The target is an AAA family ATPase from Euryarchaeota.

Target sequence: MRILITGVPGTGKTCISKKVAETLNLAYLNIGEFARDNFDFPIEENEIIIDEEAVENKLVGIDNLVIDSHIPFKADIAIVLRCNPKILLERLKLRGYSKEKINDNLLSEILDYEIYATKELFDDKDIFEVISEDVNETIQQVLKIISGQGISLHKGNHYNFLTDDNILLIENL

Starting nanobody, numbered sequentially along its chain: EVQLVESGGGVVQPGGSLRLSCVASRINFKEAAMAWYRQTPGNQRDWLATITNFGLTRYADSVKGRFTVSRDNAKNTVYLQMNSLRPEDTALYYCRDLFRKYWGQGTLVTVSS

The two are predicted to dock like this:
Amino acid sequence: MRILITGVPGTGKTCISKKVAETLNLAYLNIGEFARDNFDFPIEENEIIIDEEAVENKLVGIDNLVIDSHIPFKADIAIVLRCNPKILLERLKLRGYSKEKINDNLLSEILDYEIYATKELFDDKDIFEVISEDVNETIQQVLKIISGQGISLHKGNHYNFLTDDNILLIENL
Amino acid sequence: EVQLVESGGGVVQPGGSLRLSCVASRINFKEAAMAWYRQTPGNQRDWLATITNFGLTRYADSVKGRFTVSRDNAKNTVYLQMNSLRPEDTALYYCRDLFRKYWGQGTLVTVSS
């Protein structure tokens, strides 16, 4: 069984993915780390430029893992972590990102970019959104989804962050 | 250099309709998230509507149900259909690529008796 945990930077993917993998006795795999360890991909503006097809080919036959990635990869189930844009902005500032990079990542969350990128690779029935504001609550919700419990609460596109207030948040950066 | 050119503004009576157009050049339009804003004198630009490259549309409460945003990727054009116009819709209307901080000159809409 493969589980994708995705979301924009700052949604807590790494913390959630590690704890879910530990609890379910699954391997943990961070795509960025895996790419650095197994490929010589170029780096632009301090980000590794991943050839997604090459990484997918390297993952063939690897199972029983939790994939931590902001880029969707093939799995049996996709968990898309969402974050209130006001909270996300503060988390992005702590990462030391440029103003432009903060703007782009915040807009990506506001405009639903991660959920729609995931839809290009997954059937809707296999995609679940989870708000990631309290780590312990998020872990419990993810575990319930994976066990087949409470999945109707997280199915589909539940969160609308494209609002006047959040647009003003972007405009004031 | 990116250029955004708004057109279709004019004078219309209350309850009337207008369709605004915005032609974009020197951007990757099919991948852009496009938005409409308006501005009255002495005020900030107000966000009105957005359309993403994957077809998601969203509207400010003040225009929801009266305004419709659409796009034509073959013409690098985003549209704003404005129905049931009110005097308070009188403003200078701008389009924008949301990932860019670029503004055109705008197109003036006047709603008056």
């Amino acid at each position: 069984m493969r589980i994708l945990i995705t979301g924009v930077p700052g949604t807590g993917k790494t913390c959630i993915s590690k704890k879910v993998a530990e609890t379910l006795n699954l391997a943990y795999l961070n795509i960025g780390e895996f790419a650095r360890d197994n490929f010589d991909f170029p780096i632009e503006e301090n980000e590794i430029i991943i050839d997604e097809e090459a990484v997918e080919n390297k993952l063939v036959g690897i199972d029983n893992l939790v994939i931590d990635s902001h880029i969707p990869f093939k799995a049996d189930i996709a968990i898309v972590l969402r974050c209130n844009p006001k909270i996300l902005l503060e988390r992005l500032k702590l990462r030391g990102y440029s103003k432009e990079k903060i703007n782009d990542n915040l807009l990506s969350e506001i405009l639903d970019y991660e959920i729609y990128a995931t839809k290009e690779l997954f059937d809707d029935k296999d995609i679940f959104e989870v708000i990631s504001e309290d780590v312990n609550e998020t872990i419990q919700q993810v575990l319930k989804i994976i066990s087949g419990q409470g999945i109707s609460l997280h199915k589909g596109n539940h969160y609308n962050f494209l609002t006047d207030d959040n647009i003003l948040l972007i405009e004031n950066l | 250099e990116v250029q955004l050119v708004e057109s279709g503004g004019g004078v219309v009576q209350p309850g009337g309709s207008l369709r605004l157009s915005c032609v974009a050049s020197r951007i990757n339009f099919k991948e852009a998230a496009m938005a409409w804003y308006r501005q009255t004198p002495g005020n900030q630009r107000d966000w009105l509507a957005t359309i993403t490259n994957f077809g998601l549309t969203r509207y400010a409460d003040s225009v929801k149900g009266r305004f419709t945003v659409s796009r034509d990727n073959a013409k690098n054009t985003v549209y704003l259909q404005m129905n049931s116009l009110r005097p308070e819709d009188t403003a200078l209307y701008y389009c924008r690529d949301l990932f860019r901080k670029y503004w055109g000159q705008g197109t003036l809409v006047t709603v008056s008796s």

Every structure and outcome here is computed, and none comes from a laboratory measurement.

## Mutant 1: N53T

Q: Say we engineer N53T into the binder's CDR2. Is the prediction a gain, a loss, or no real change in binding?

A: A large loss. In the starting design, Asn53 hydrogen-bonds to the target's Tyr113, but the mutant cannot be placed on the target with confidence. Threonine branches close to the backbone and may suit this loop poorly. The starting design remains the incumbent, the best so far.

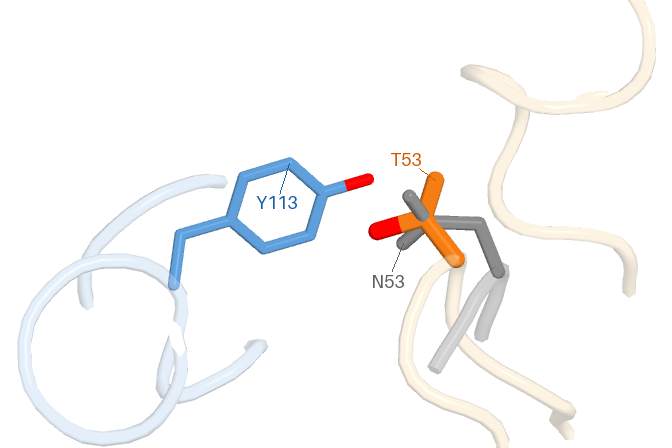
N53T near the target's Tyr113, with the old side chain gray, the new one orange and target residues blue. In every panel, a dashed line is a polar contact in that particular model; some don't hold up in repeat predictions, and the text doesn't count them.

## Mutant 2: L98I

Q: Is complex formation predicted to be favoured or disfavoured by L98I, in CDR3?

A: Strongly disfavoured. Leu98 rests against the target's Leu111, whereas isoleucine yields no reliable model of the complex. The two side chains are equally large and similarly hydrophobic, so shape probably matters here. Leucine stays.

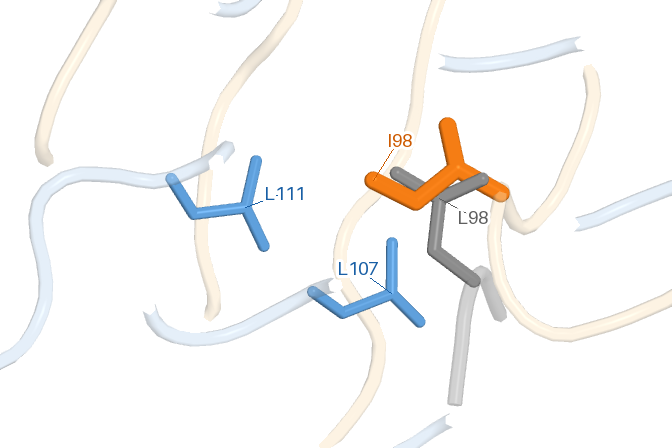
L98I beside the target's Leu107 and Leu111.

## Mutant 3: T57I

Q: True or false: T57I, in CDR2, makes the nanobody a weaker binder in the model.

A: False, it is predicted to bind more strongly. Neither threonine nor isoleucine keeps a steady contact with the target, but the neighbouring binder residue, Leu56, now leans on the target's Leu111. The benefit may therefore be indirect, through how the loop sits. This mutant becomes the incumbent.

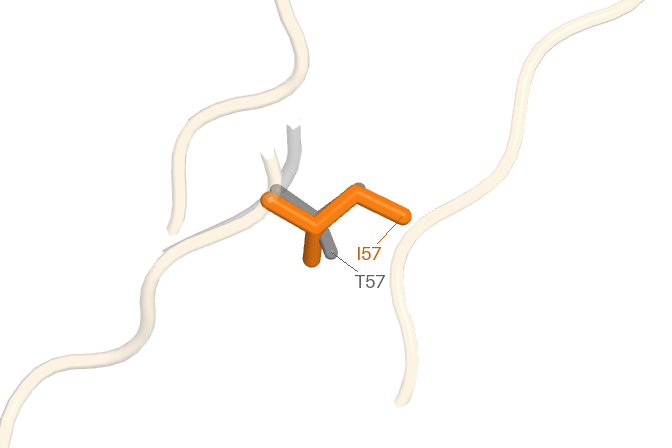
T57I, with no target residue near enough to draw.

## Mutant 4: L56N

Q: Is predicted binding enhanced by the L56N variant, in CDR2?

A: No, diminished. Leu56 lies against the target's Leu111 and Asp112, while asparagine gives up both and meets Tyr116 instead. A polar amide is probably a poor substitute for leucine beside the hydrophobic Leu111. The incumbent stands.

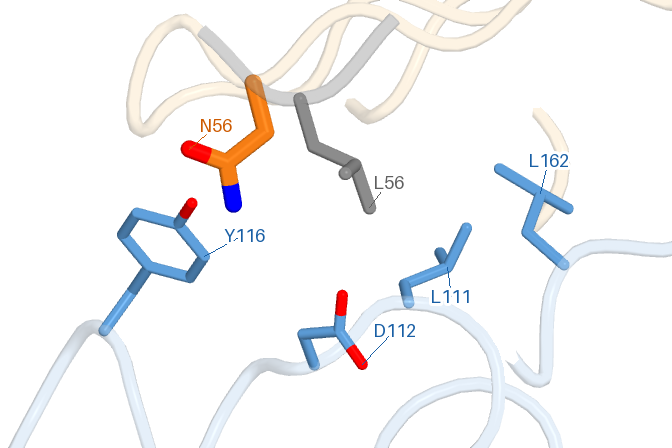
L56N among the target's Leu111, Asp112, Tyr116 and Leu162.

## Mutant 5: F99R

Q: Suppose we put F99R into CDR3. Should we expect a gain, a loss, or no real change in binding?

A: A predicted gain. Phe99 lies across the target's Asp104, Leu107, Leu111 and Tyr113. Arginine keeps the contact with Leu107 and adds hydrogen bonds to Ser108 and the backbone of Asp104. It seems to suit this partly polar helix because its long stem can cover a leucine while its charged tip donates hydrogen bonds. F99R joins T57I in the incumbent.

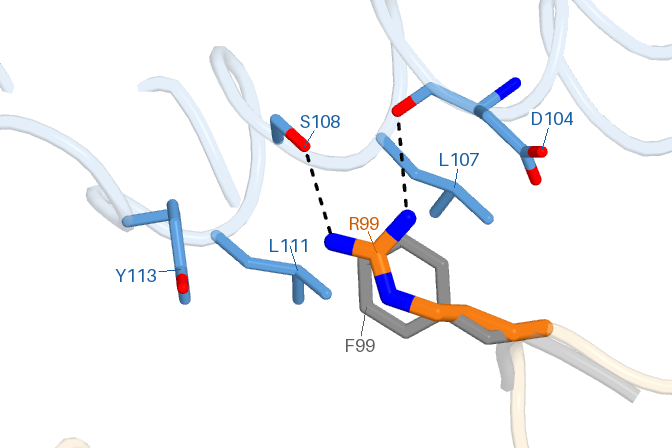
F99R with the target's Asp104, Leu107, Ser108, Leu111 and Tyr113.

## Mutant 6: L56F

Q: Does the model favour or disfavour complex formation with L56F?

A: It disfavours it heavily. In this incumbent, Leu56 nestles among the target's Leu111, Asp112 and Tyr116. With phenylalanine, no dependable binding arrangement emerges. The ring may be too bulky, and together with the asparagine result, this suggests that both size and hydrophobicity count. Leu56 is kept.

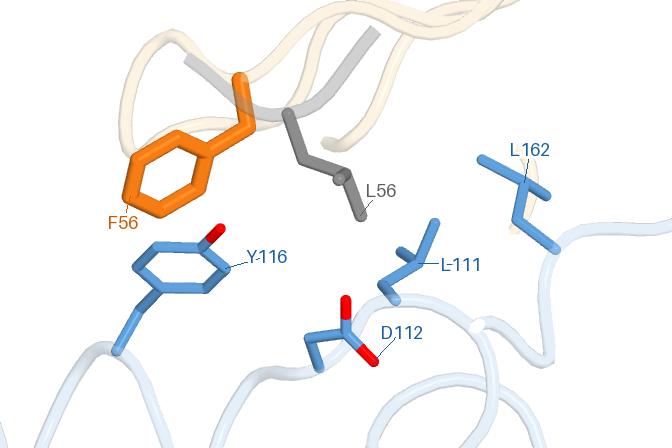
L56F beside the target's Leu111, Asp112, Tyr116 and Leu162.

## Mutant 7: F54R

Q: True or false: F54R, in CDR2, weakens predicted binding.

A: True, it becomes much weaker. Phe54 sits against the target's Tyr113 and Tyr116. Arginine retains Tyr116 and forms a salt bridge with the target's Glu120, but loses Tyr113. Elsewhere, the binder's Leu56 gains the target's Leu162, and its Thr52 parts from the target's Leu111. The salt bridge apparently cannot make up for an aromatic ring against the tyrosines, so the change is dropped.

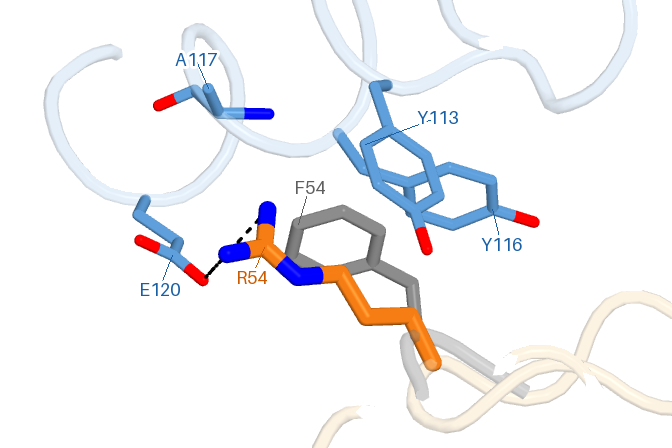
F54R facing the target's Tyr113, Tyr116, Ala117 and Glu120.

## Mutant 8: N53Q

Q: Does the N53Q variant enhance binding in the model?

A: No, it is essentially unaltered. In the current incumbent, Asn53 has no consistent contact with the target, and glutamine only grazes the target's Tyr113. A longer amide seems to be tolerated where threonine is not. The incumbent keeps Asn53.

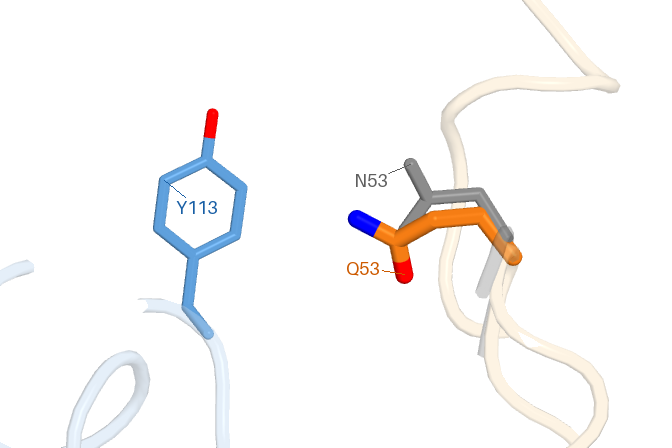
N53Q next to the target's Tyr113.

## Mutant 9: F54G

Q: Say we build F54G into the binder. Gain, loss, or no real change in predicted binding?

A: A large loss. Phenylalanine covers the target's Tyr113 and Tyr116, while glycine, with no side chain, scarcely reaches Tyr116. Glycine may also loosen the loop. Both replacements for Phe54 lose Tyr113, which points to the ring as an anchor. Phe54 stays.

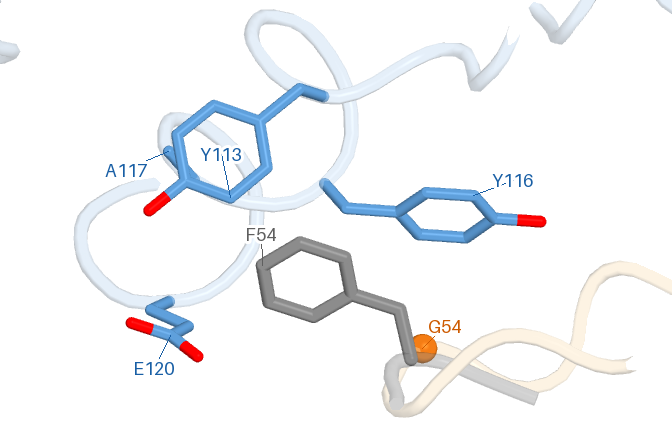
F54G opposite the target's Tyr113, Tyr116, Ala117 and Glu120.

## Mutant 10: L98T

Q: Is the modelled complex favoured or disfavoured by L98T?

A: Strongly disfavoured. Here Leu98 only brushes the target's Leu107, Leu111 and Ile167, yet threonine leaves the binder without a trustworthy placement. Such light contacts do not explain so large an effect. Leucine may help shape CDR3 as well as fill a hydrophobic space. The incumbent is unchanged.

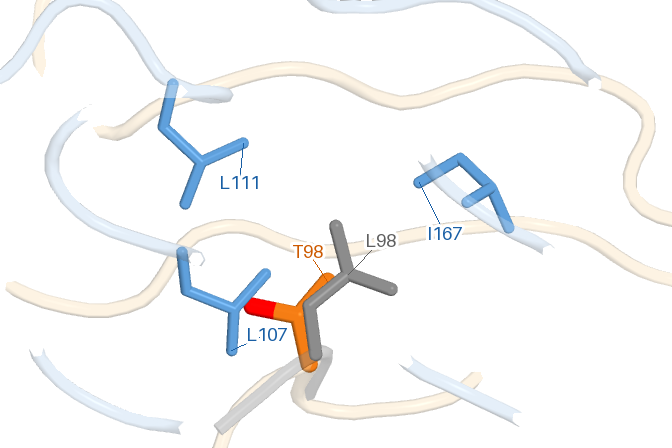
L98T laid onto the earlier design's pose, with the target's Leu107, Leu111 and Ile167.

## Mutant 11: R58G

Q: True or false: R58G, in CDR2, is expected to weaken binding.

A: False, predicted binding becomes stronger. Arg58 hydrogen-bonds to the target's Asn160 and lies on its Leu162, which glycine hardly touches. However, the binder's Leu56 now reaches Leu162, and its framework residue Asp61 gains a backbone hydrogen bond to the target's Asp164, although this brings their negative charges close. Removing the long side chain may let the surrounding surface settle against the target. R58G is carried forward with T57I and F99R.

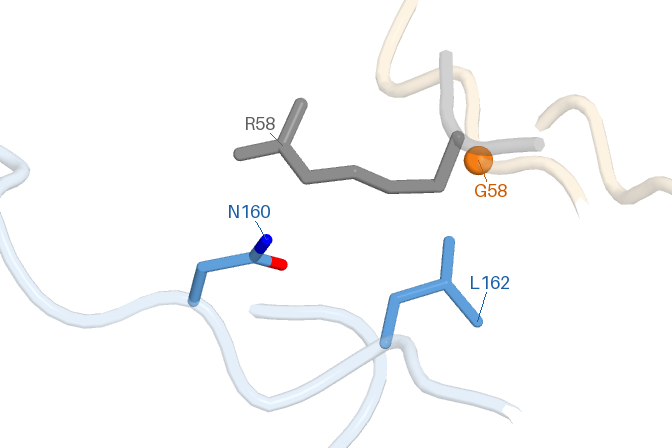
R58G near the target's Asn160 and Leu162.

## Mutant 12: R100K

Q: Is binding predicted to be enhanced by the R100K variant, in CDR3?

A: No, it stays about the same. Neither arginine nor lysine engages the target steadily, and the positive charge is preserved, so there is probably little for the interface to respond to. Arg100 remains.

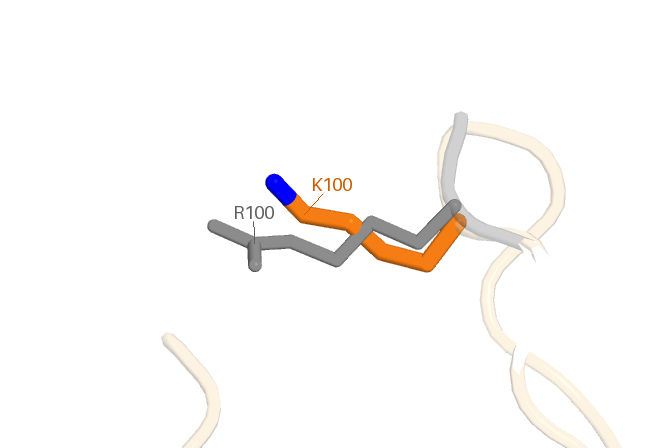
R100K, with no target residue close enough to show.

## Mutant 13: N53Q

Q: Suppose we make N53Q again, now alongside Gly58. Is the prediction a gain, a loss, or no real change in binding?

A: No real change. Asn53 just skims the target's Tyr113, and glutamine forms a hydrogen bond to it. That bond brings no clear benefit, perhaps because these polar groups can bond to water about as well. The change is not adopted.

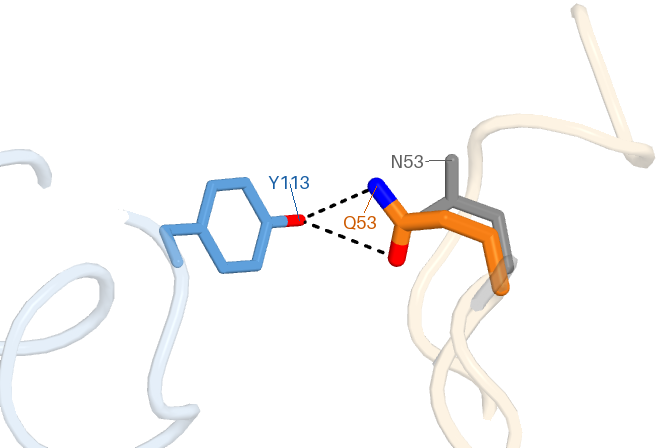
N53Q beside the target's Tyr113.

## Mutant 14: K101S

Q: Is predicted complex formation favoured or disfavoured by K101S, in CDR3?

A: Neither; it is practically unaffected. Lys101 makes only glancing contact with the target's last residue, Leu173, and serine makes no steady contact at all. Length and charge seem to matter little at this edge of the interface. The incumbent holds.

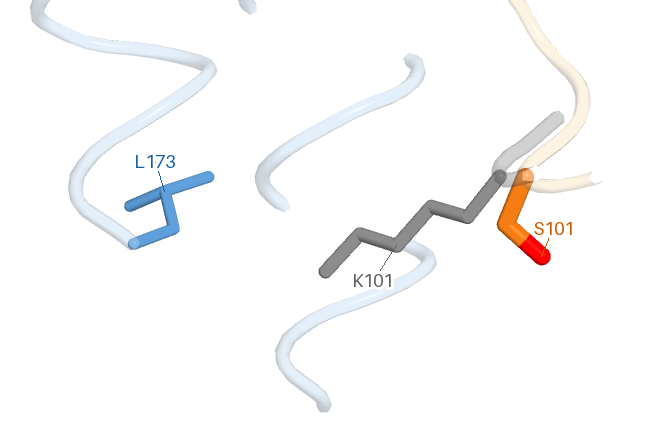
K101S near the target's Leu173.

## Mutant 15: L98A

Q: True or false: L98A makes the nanobody a weaker binder in the model.

A: True, far weaker. Leu98 presses on the target's Leu107 and Leu111, whereas with alanine the binder shifts and position 98 meets the target's Tyr113. The binder's Trp47 leaves the target's Leu162 for Leu107, and its Thr50 meets Leu111. Its Tyr37 loses both its packing and its hydrogen bond with the target's Glu171, while its Glu31 approaches the like-charged Glu120 of the target. Alanine is probably too small to hold the original arrangement, and Leu98 is retained.

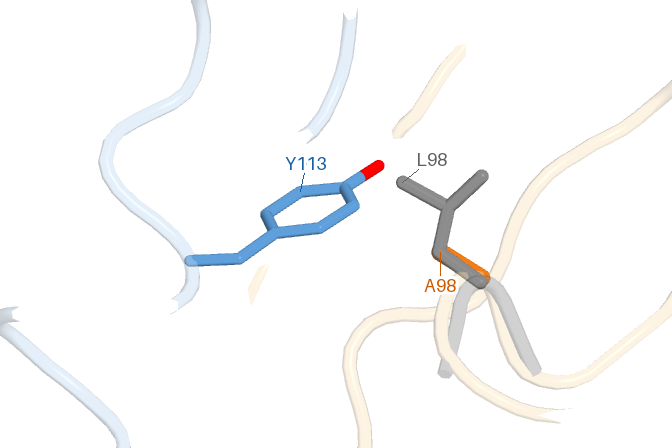
L98A with the target's Tyr113, the old binder laid onto the new pose.

## The final design

The best design overall is mutant 11, carrying T57I, R58G and F99R. Its interface is modelled with confidence, and its predicted binding is far better than that of the starting design.

Final sequence: EVQLVESGGGVVQPGGSLRLSCVASRINFKEAAMAWYRQTPGNQRDWLATITNFGLIGYADSVKGRFTVSRDNAKNTVYLQMNSLRPEDTALYYCRDLRRKYWGQGTLVTVSS

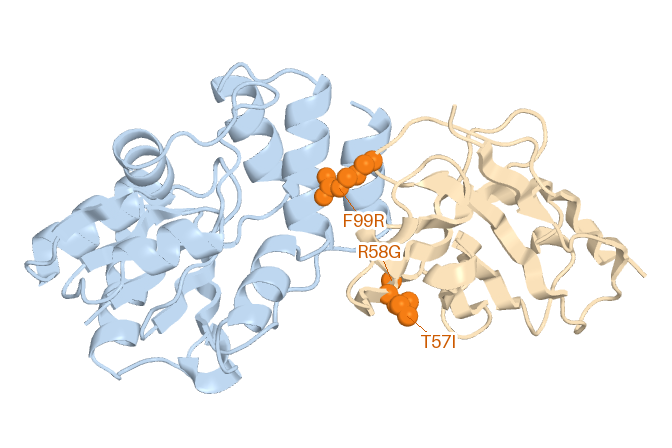
The whole final complex, with the target pale blue, the binder pale orange and the side chains that differ from the start as orange spheres.

## What this target wants

The predictions favour a binder that covers the target's Leu107, Leu111, Tyr113 and Tyr116 with well-fitted hydrophobic side chains. That means an aromatic ring at binder position 54, against the tyrosines, and leucine at 56 and 98, flanking the target's Leu111. At position 99 they favour arginine, which in the final model lies on the target's Leu107 and Tyr113, hydrogen-bonds to Ser108 and the Asp104 backbone, and forms a salt bridge with Asp104.

The framework also contributes. The binder's Trp47 spans the target's Leu162, Thr163, Asp164 and Ile167, and its Tyr37 hydrogen-bonds to the target's Glu171. In CDR2, Thr50 and Thr52 rest on the target's Leu162 and Leu111, respectively. None of these binder residues is varied, so their importance is inferred from contacts alone.

Isoleucine at binder position 57 and glycine at 58 are favoured, apparently for what they let nearby residues do. Position 53 accepts either asparagine or glutamine, and the changes tried at 100 and 101 make little difference. The predictions argue against threonine at 53, arginine or glycine at 54, a polar or bulkier residue at 56, and even a close substitute for leucine at 98. An added salt bridge or hydrogen bond does not by itself mean better predicted binding, especially when it comes at the cost of packing against the target's leucines and tyrosines.